# Nanobody variants against a Campylobacterota HPt domain-containing protein

The starting design was a 119-residue nanobody modelled against several helices and a loop of an HPt domain-containing protein from Campylobacterota. All structures and binding outcomes here were computed, not measured.

Target sequence: MKKIIRETEAIAYEHLKAFGFPEEQITPLVDRAKKDLQANLTKLEILLHEDTISIDEINNVLHALKGLLFNLGNHALAEKLNEIRSHLESDVALKEISQILFDET

Starting design: QVQLQESGGGLVQAGGSLRLSCAASGSLDDDYLAGWYRQAPGKLRELVAAIFAGDIPFYADSVKGRFTISRDNAKNTVYLQMNSLKAEDTAVYYCNALASLGGKAGSYWGQGTQVTVSS

Here is the predicted structure of the unmutated complex.
Amino acid sequence: MKKIIRETEAIAYEHLKAFGFPEEQITPLVDRAKKDLQANLTKLEILLHEDTISIDEINNVLHALKGLLFNLGNHALAEKLNEIRSHLESDVALKEISQILFDET
Amino acid sequence: QVQLQESGGGLVQAGGSLRLSCAASGSLDDDYLAGWYRQAPGKLRELVAAIFAGDIPFYADSVKGRFTISRDNAKNTVYLQMNSLKAEDTAVYYCNALASLGGKAGSYWGQGTQVTVSS
């Protein structure tokens, strides 16, 4: 399981409870959101391994990931992704994506 | 600074419908978590419906099947379609958005719109 999914799951319950979600419905919501996070990470991995890398498509997936992370209360990582989007055309940005989003430790 | 403005409230007979709108007056951004809450006199404010990034909806059990939340990001507007209204739906309805502004998370509330369901 990707590190970002574990870290986000660890904080999402209390974040959604604070937003006002009934406690009995938070676990199903978090489970669904984890699946959405994983699907977007898989899509990003595919895009990064294409013969011609599309910066626009990568940016769109990073935007979706940022939104999910923010909604689940991982504001720090969401802001980090937004910073990466500001220089996405550089080799540094592509390396940062791999280090942050696909780390399994 | 972002301001949220609700509209579409009013007086309606039981069984009727209303559509509430929540329009943002600035750039909320693109990733907000929005919710509709309601508060009847003497009661705590409760979450009625919410919409996540990716347009994934949530509904309180009391409104499932009757209410639909949706979003139009081109208009920075969140909607609540309320059908089959009952007297117990009478409340002030508020929208809330949790959004990033200038790299900083914020919670933004509208001033509310009254919904009154007569029998």

Numbering is sequential along each chain, without an antibody scheme. In the binder's CDR1, D30 and D31 hydrogen-bonded to target H63, and D31 also formed a salt bridge with target K66 and a backbone hydrogen bond with target N71. Binder L33, Y37, L47, A50, F52 and F58 gathered around target F19 and F21, while L98, S100 and A105 in CDR3 lay against target F70. Each variant was made from the incumbent, the best design so far, and compared with it.

## 1. L98→V and S100→R

The L98→V, S100→R variant was predicted to bind better than the starting design and became the incumbent. Binder residue 98 traded target F70 for H15 and F19. The arginine stayed against target F70 and replaced serine's hydrogen bond to target E79 with a salt bridge. Either swap could have supplied the gain.

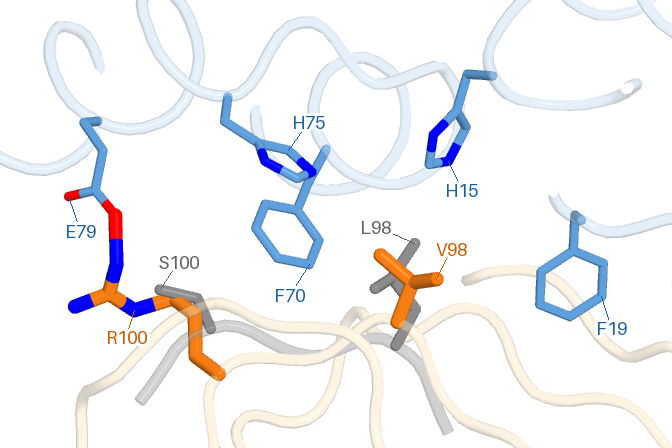
L98→V and S100→R near target H15, F19, F70 and E79, with old side chains gray, new ones orange and target residues blue. Only one of the repeated predictions is pictured each time, with dashes for its possible hydrogen bonds; some don't hold up in repeat predictions, and the text doesn't count them.

## 2. I56→T and F58→I

Our model estimated that I56→T with F58→I greatly diminished binding. In CDR2, threonine lost a glancing contact with target R32, while I58 kept target F21 but exchanged Q25 for L29. A branched side chain may cover this patch less well than a ring, although neither swap was isolated.

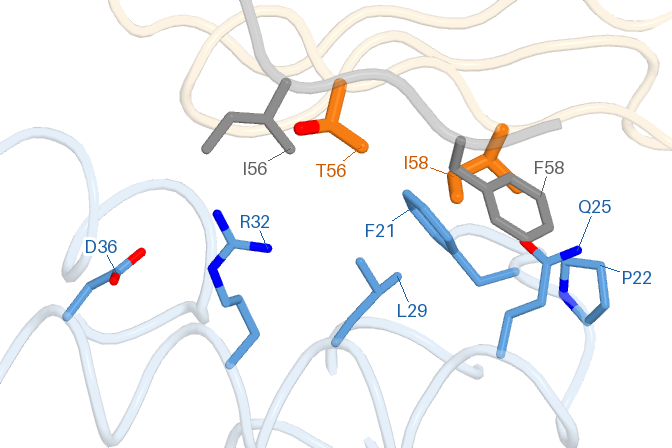
F58→I and I56→T beside target F21, Q25, L29 and R32.

## 3. Y32→V and L33→P

With Y32→V and L33→P, the predicted hold on the target was much looser. Both new CDR1 residues touched target F70, but binder D31 lost its backbone hydrogen bond to target N71, and binder A50 and F52 drew away from target F21 and L29, respectively. Proline's constrained backbone may have unsettled the loop and its neighbours.

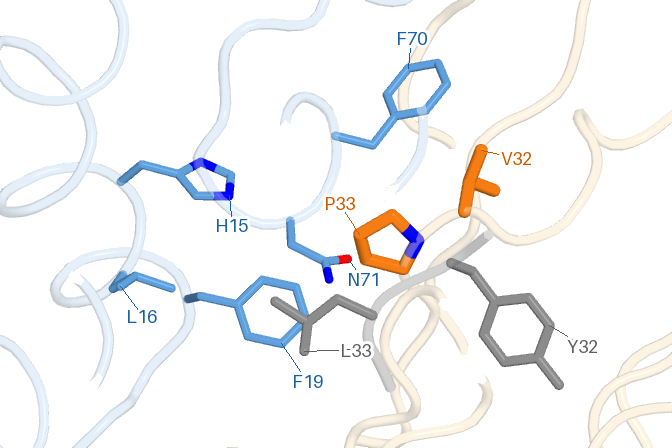
L33→P and Y32→V with target F19, F70 and N71.

## 4. F52→V and F58→I

According to the prediction, F52→V and F58→I made the binder far worse at holding the target. Both phenylalanines had rested on target F21, with F52 also reaching target L16, L29 and N71. The variant could not be placed reliably, so a loss of aromatic packing is only a plausible explanation.

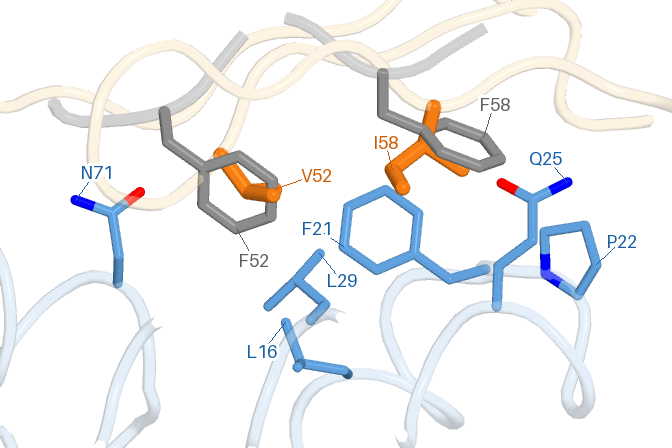
F52→V and F58→I with target L16, F21, Q25, L29 and N71.

## 5. I56→L and F58→W

Against the incumbent, the I56→L, F58→W variant was judged far better in computed binding, and both swaps were carried forward. Tryptophan covered target F21, P22 and Q25 and hydrogen-bonded to Q25, which a phenylalanine side chain cannot do. L56 made no lasting contact, so the larger ring was the likelier, though unproven, source of the gain.

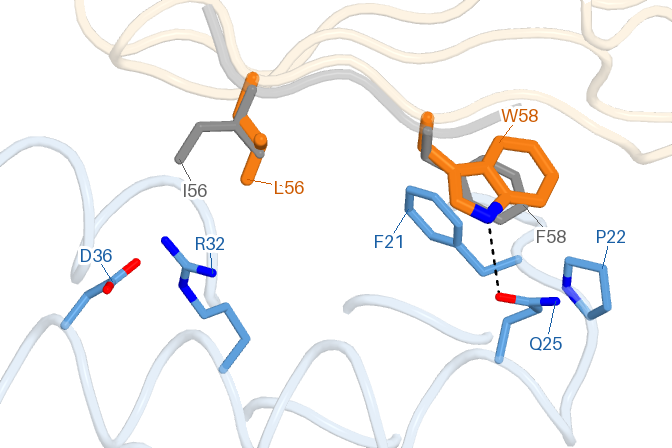
F58→W and I56→L near target F21, P22, Q25 and R32.

## 6. L33→V and A105→Y

The model estimated that L33→V with A105→Y sharply weakened binding. Valine added contact with target F70, and tyrosine with target H75. However, binder D30 and D31 lost their hydrogen bonds to target H63 and N71, and binder Y37 no longer leaned on target F19. The new contacts may have come at the expense of the surrounding fit.

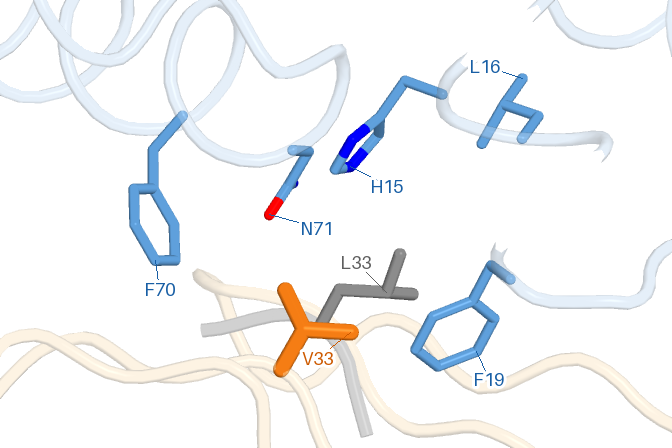
L33→V among target F19, F70 and N71.

## 7. L33→I and A53→N

The swaps L33→I and A53→N left the modelled hold looser. Both residues pressed against target N71, and asparagine added a hydrogen bond to it. Meanwhile, binder D31 lost its backbone bond to that residue and D30 its bond to target H63, suggesting that the new interactions displaced existing ones.

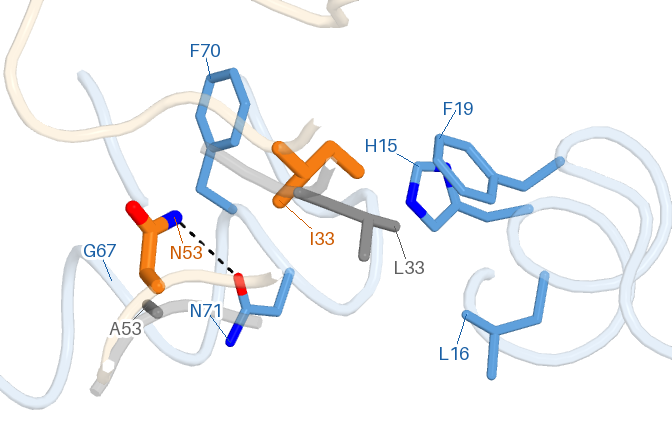
L33→I and A53→N around target F19, G67 and N71.

## 8. F52→W and R100→I

In the prediction, F52→W with R100→I made the binder much poorer at holding the target. Tryptophan kept phenylalanine's partners and added target L16 and L72, while isoleucine gave up the salt bridge to target E79. Binder D31 also left target F70. Crowding by the larger ring was possible, but the contacts did not clearly explain so large a loss.

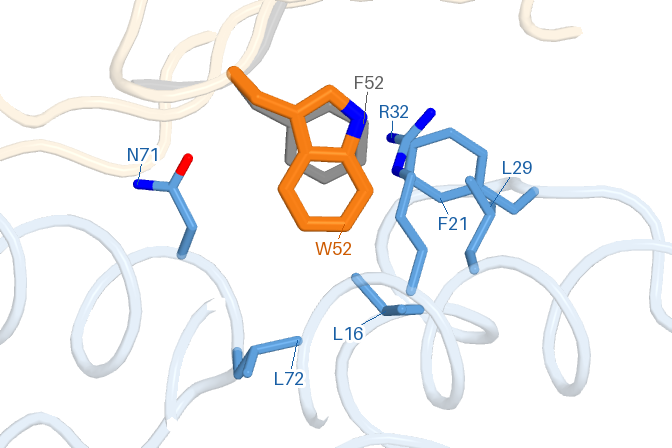
F52→W among target L16, F21, L29, N71 and L72.

## 9. A53→E and R100→P

The A53→E, R100→P variant was judged worse than the incumbent in predicted binding. Glutamate formed a salt bridge with target R32 but also approached the negatively charged target D36. Proline kept target F70 and lost the bridge to E79. Charge repulsion or a stiffened CDR3 could have outweighed the new pairing.

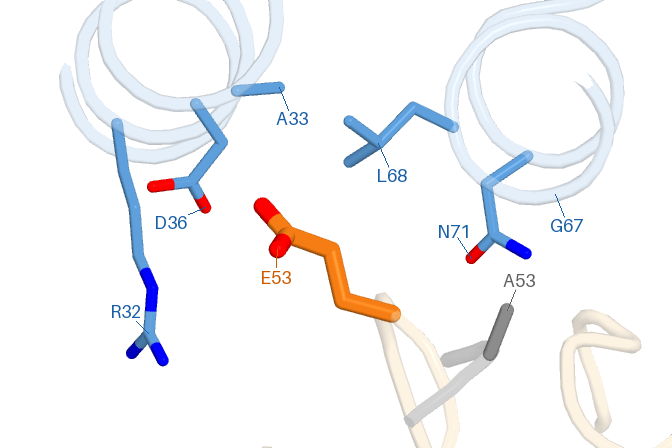
A53→E near target R32, D36, L68 and N71.

## 10. A34→V and A50→Y

Our model estimated that A34→V with A50→Y reduced binding substantially. Valine had no consistent target contact. Alanine 50 had sat against target F21, whereas tyrosine met target F19, which binder L47 no longer touched. The ring was perhaps too bulky for this central position.

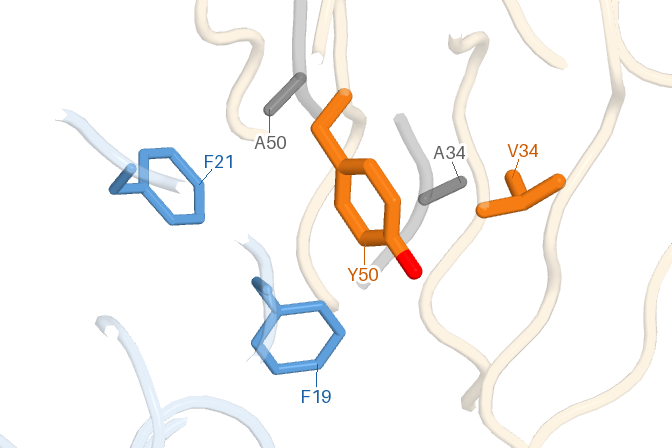
A50→Y and A34→V beside target F19 and F21.

## 11. F52→L and R100→P

After F52→L and R100→P, the computed hold was looser. Leucine retained target F21 and N71 but fell short of L29, and proline again removed the salt bridge to target E79. Hydrophobicity alone may not replace phenylalanine's shape, although the proline could also have been responsible.

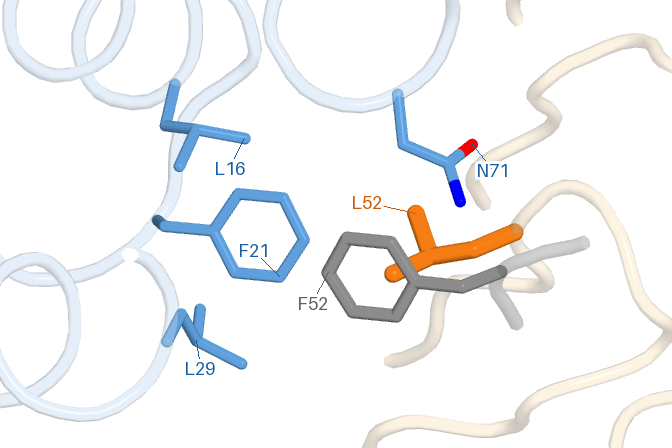
F52→L with target L16, F21, L29 and N71.

## 12. P57→A and R100→S

According to the prediction, P57→A and R100→S made the binder no better or worse at holding the target, and the incumbent stayed. Neither residue at binder position 57 engaged the target steadily. Serine kept target F70 and hydrogen-bonded to target E79, suggesting that arginine's salt bridge was dispensable.

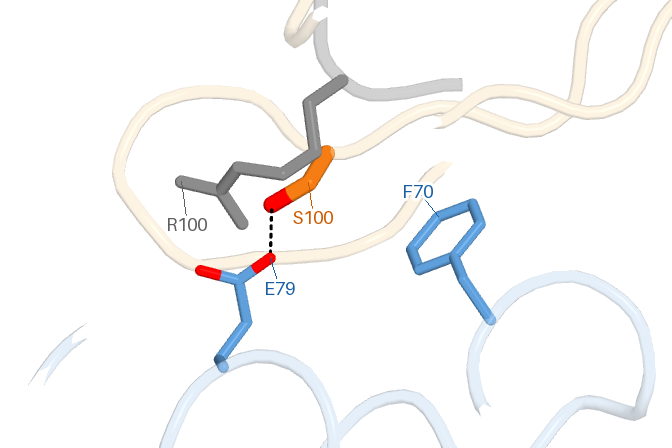
R100→S beside target F70 and E79.

## 13. W58→E and A99→L

Compared with the incumbent, the W58→E, A99→L variant had far worse predicted binding. Glutamate gained a salt bridge to target R32 but lost tryptophan's contacts with target P22 and Q25. Binder residue 99 only grazed target F70 before and after, which pointed to the missing ring as the likelier cause.

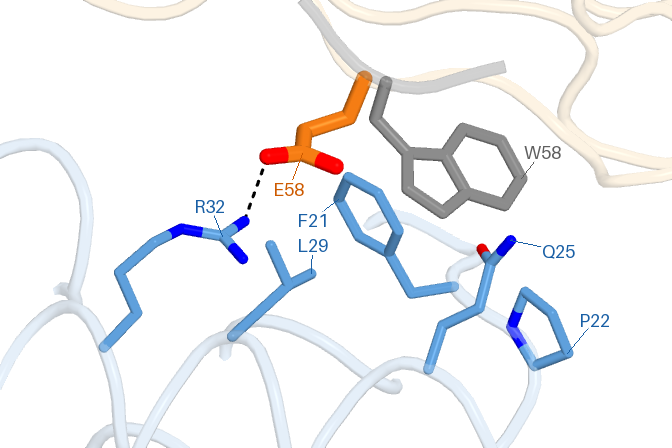
W58→E near target F21, P22, Q25, L29 and R32.

## 14. G35→M and F52→N

The model estimated that G35→M with F52→N severely diminished binding. No dependable arrangement of the complex emerged, leaving the new contacts unknown. Methionine added bulk where glycine had skimmed target F19, and asparagine put a polar group where a ring had met target F21 and L29. Either could have disrupted this hydrophobic patch.

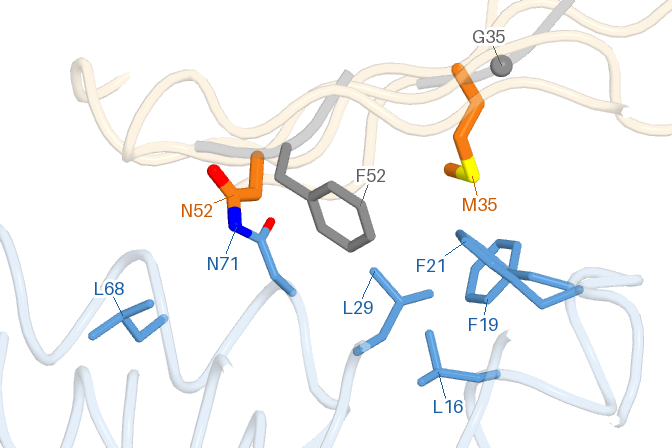
F52→N and G35→M with target F19, F21, L29 and N71.

## 15. V98→Y and R100→S

With V98→Y and R100→S, the predicted hold was tighter, and this variant became the incumbent. Where valine had touched only target F19, tyrosine spanned target H15, F19 and F70 and hydrogen-bonded to H75. Serine kept target F70 but lost E79. Since R100→S had been part of the neutral variant 12, tyrosine probably supplied the gain.

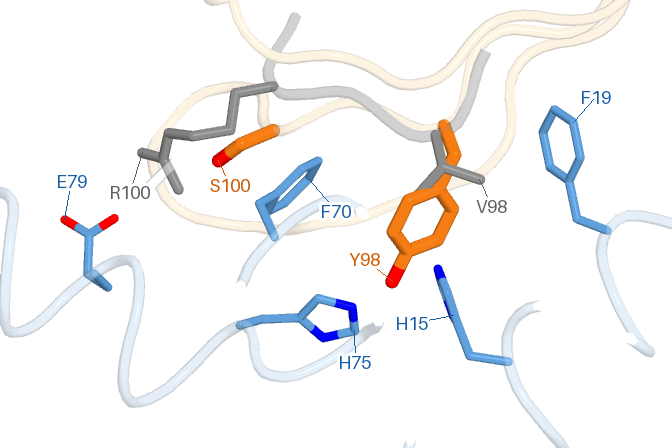
V98→Y and R100→S near target H15, F19, F70, H75 and E79.

## 16. F52→H and A53→L

By the model's estimate, F52→H and A53→L made the binder far worse at holding the target. Histidine only brushed target F21, L29 and N71, while residue 53 moved from target G67 to L72. Binder Y98 also lost target F19. A more polar ring, a bulkier neighbour or both may have shifted the binder.

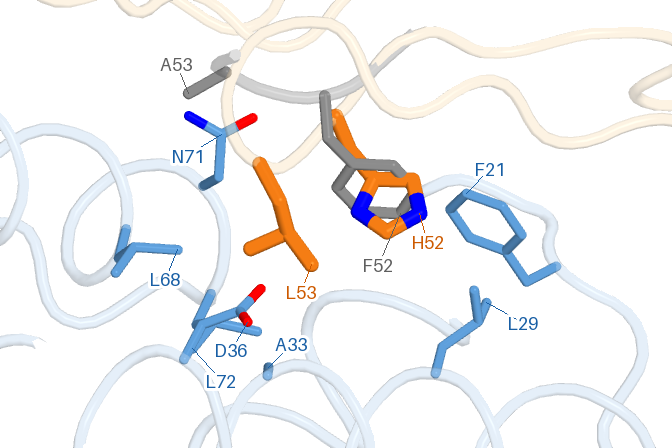
A53→L and F52→H near target F21, L29, N71 and L72, with the old binder laid onto the new pose.

## 17. Y98→P and L101→V

The Y98→P, L101→V variant was judged far weaker than the incumbent in computed binding. Proline retained target F19 but lost H15, F70 and the hydrogen bond to H75. Binder residue 101 had no stable contact in either form. Removing tyrosine and constraining the backbone probably mattered most, though CDR1 also lost hydrogen bonds to target H63 and N71.

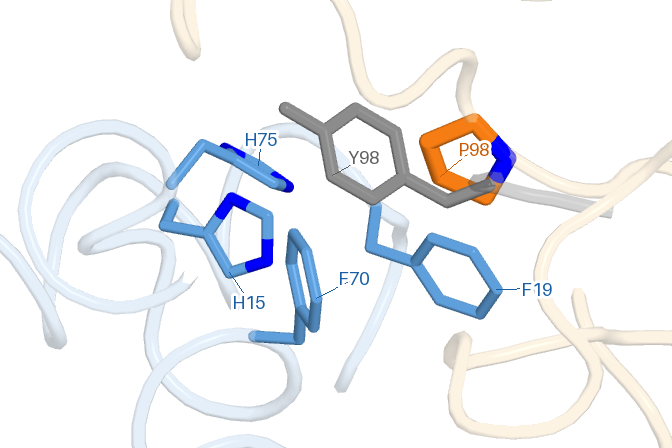
Y98→P among target H15, F19, F70 and H75.

## 18. G35→N and Y98→F

Our model estimated that G35→N with Y98→F diminished binding. Phenylalanine preserved the ring contacts but, lacking a hydroxyl, lost the hydrogen bond to target H75. Asparagine brought a polar group close to target F19 and F21, and binder L47 lost target F19. The two effects could not be separated.

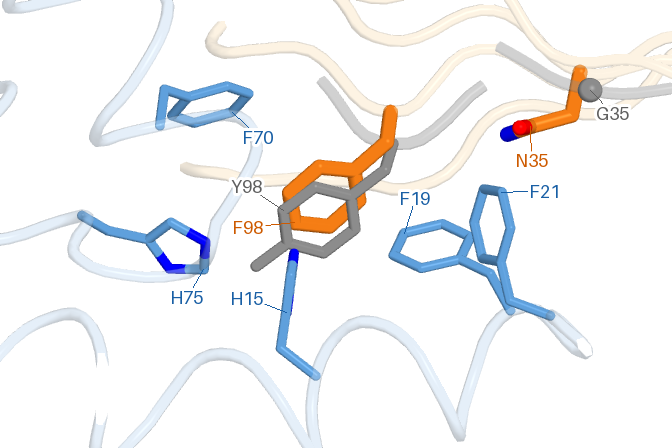
Y98→F and G35→N with target H15, F19, F21, F70 and H75.

## 19. L33→I and A50→I

Following L33→I and A50→I, the predicted hold was neither tighter nor looser, and the incumbent stayed. I33 added target F70 and N71, and I50 added target F19 while keeping F21. These gains may have been offset as binder D31 lost target G67 and its backbone bond to N71, and binder L47 lost target F19.

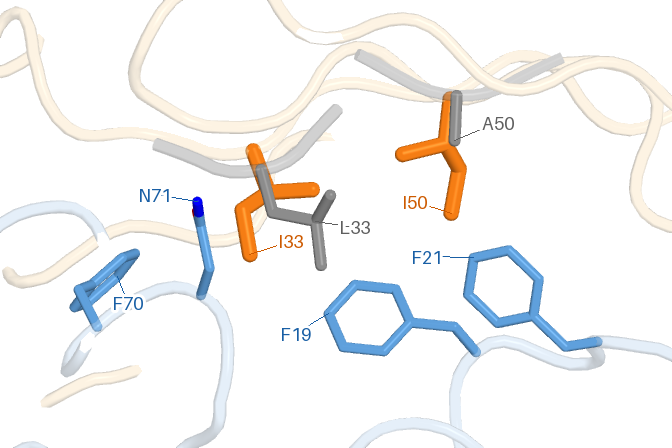
L33→I and A50→I near target F19, F21, F70 and N71.

## The final design and what the target favors

Variant 15 was the best overall, with a confidently modelled interface and far better predicted binding than the start. It carried I56→L, F58→W and L98→Y, position 100 having returned to serine.

Final design: QVQLQESGGGLVQAGGSLRLSCAASGSLDDDYLAGWYRQAPGKLRELVAAIFAGDLPWYADSVKGRFTISRDNAKNTVYLQMNSLKAEDTAVYYCNAYASLGGKAGSYWGQGTQVTVSS

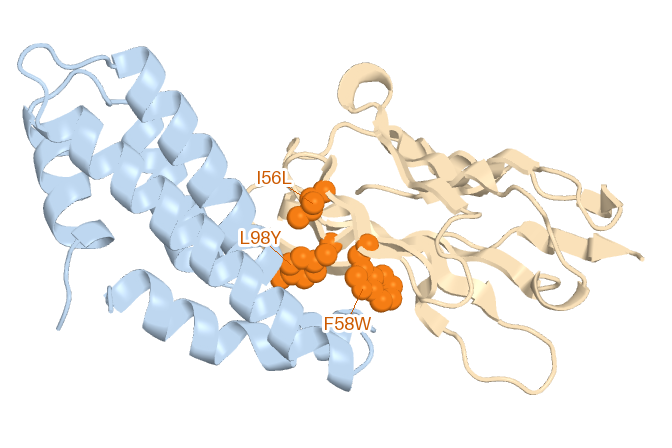
The whole final complex, with the target pale blue, the binder pale orange and side chains that differ from the start as orange spheres.

The predictions favored aromatic binder residues around target F19, F21 and F70, although paired swaps make each positional preference an inference. Position 52 was best served by phenylalanine against target F21 and L29, and every variant replacing it fared worse. Positions 58 and 98 favored rings that also form hydrogen bonds: tryptophan to target Q25 and tyrosine to target H75.

Around this core, the predictions favored keeping the CDR1 aspartates facing target H63 and K66, framework Y37 and L47 against target F19, glycine at binder position 35 and alanine at 53. Isoleucines at 33 and 50 were tolerated together, and position 100 accepted serine or arginine.

The predictions argued against proline at binder positions 33, 98 or 100, a large ring at 50, and a non-aromatic residue at 58. New salt bridges to target R32 and extra contacts brought no predicted benefit in variants that also disturbed the established fit.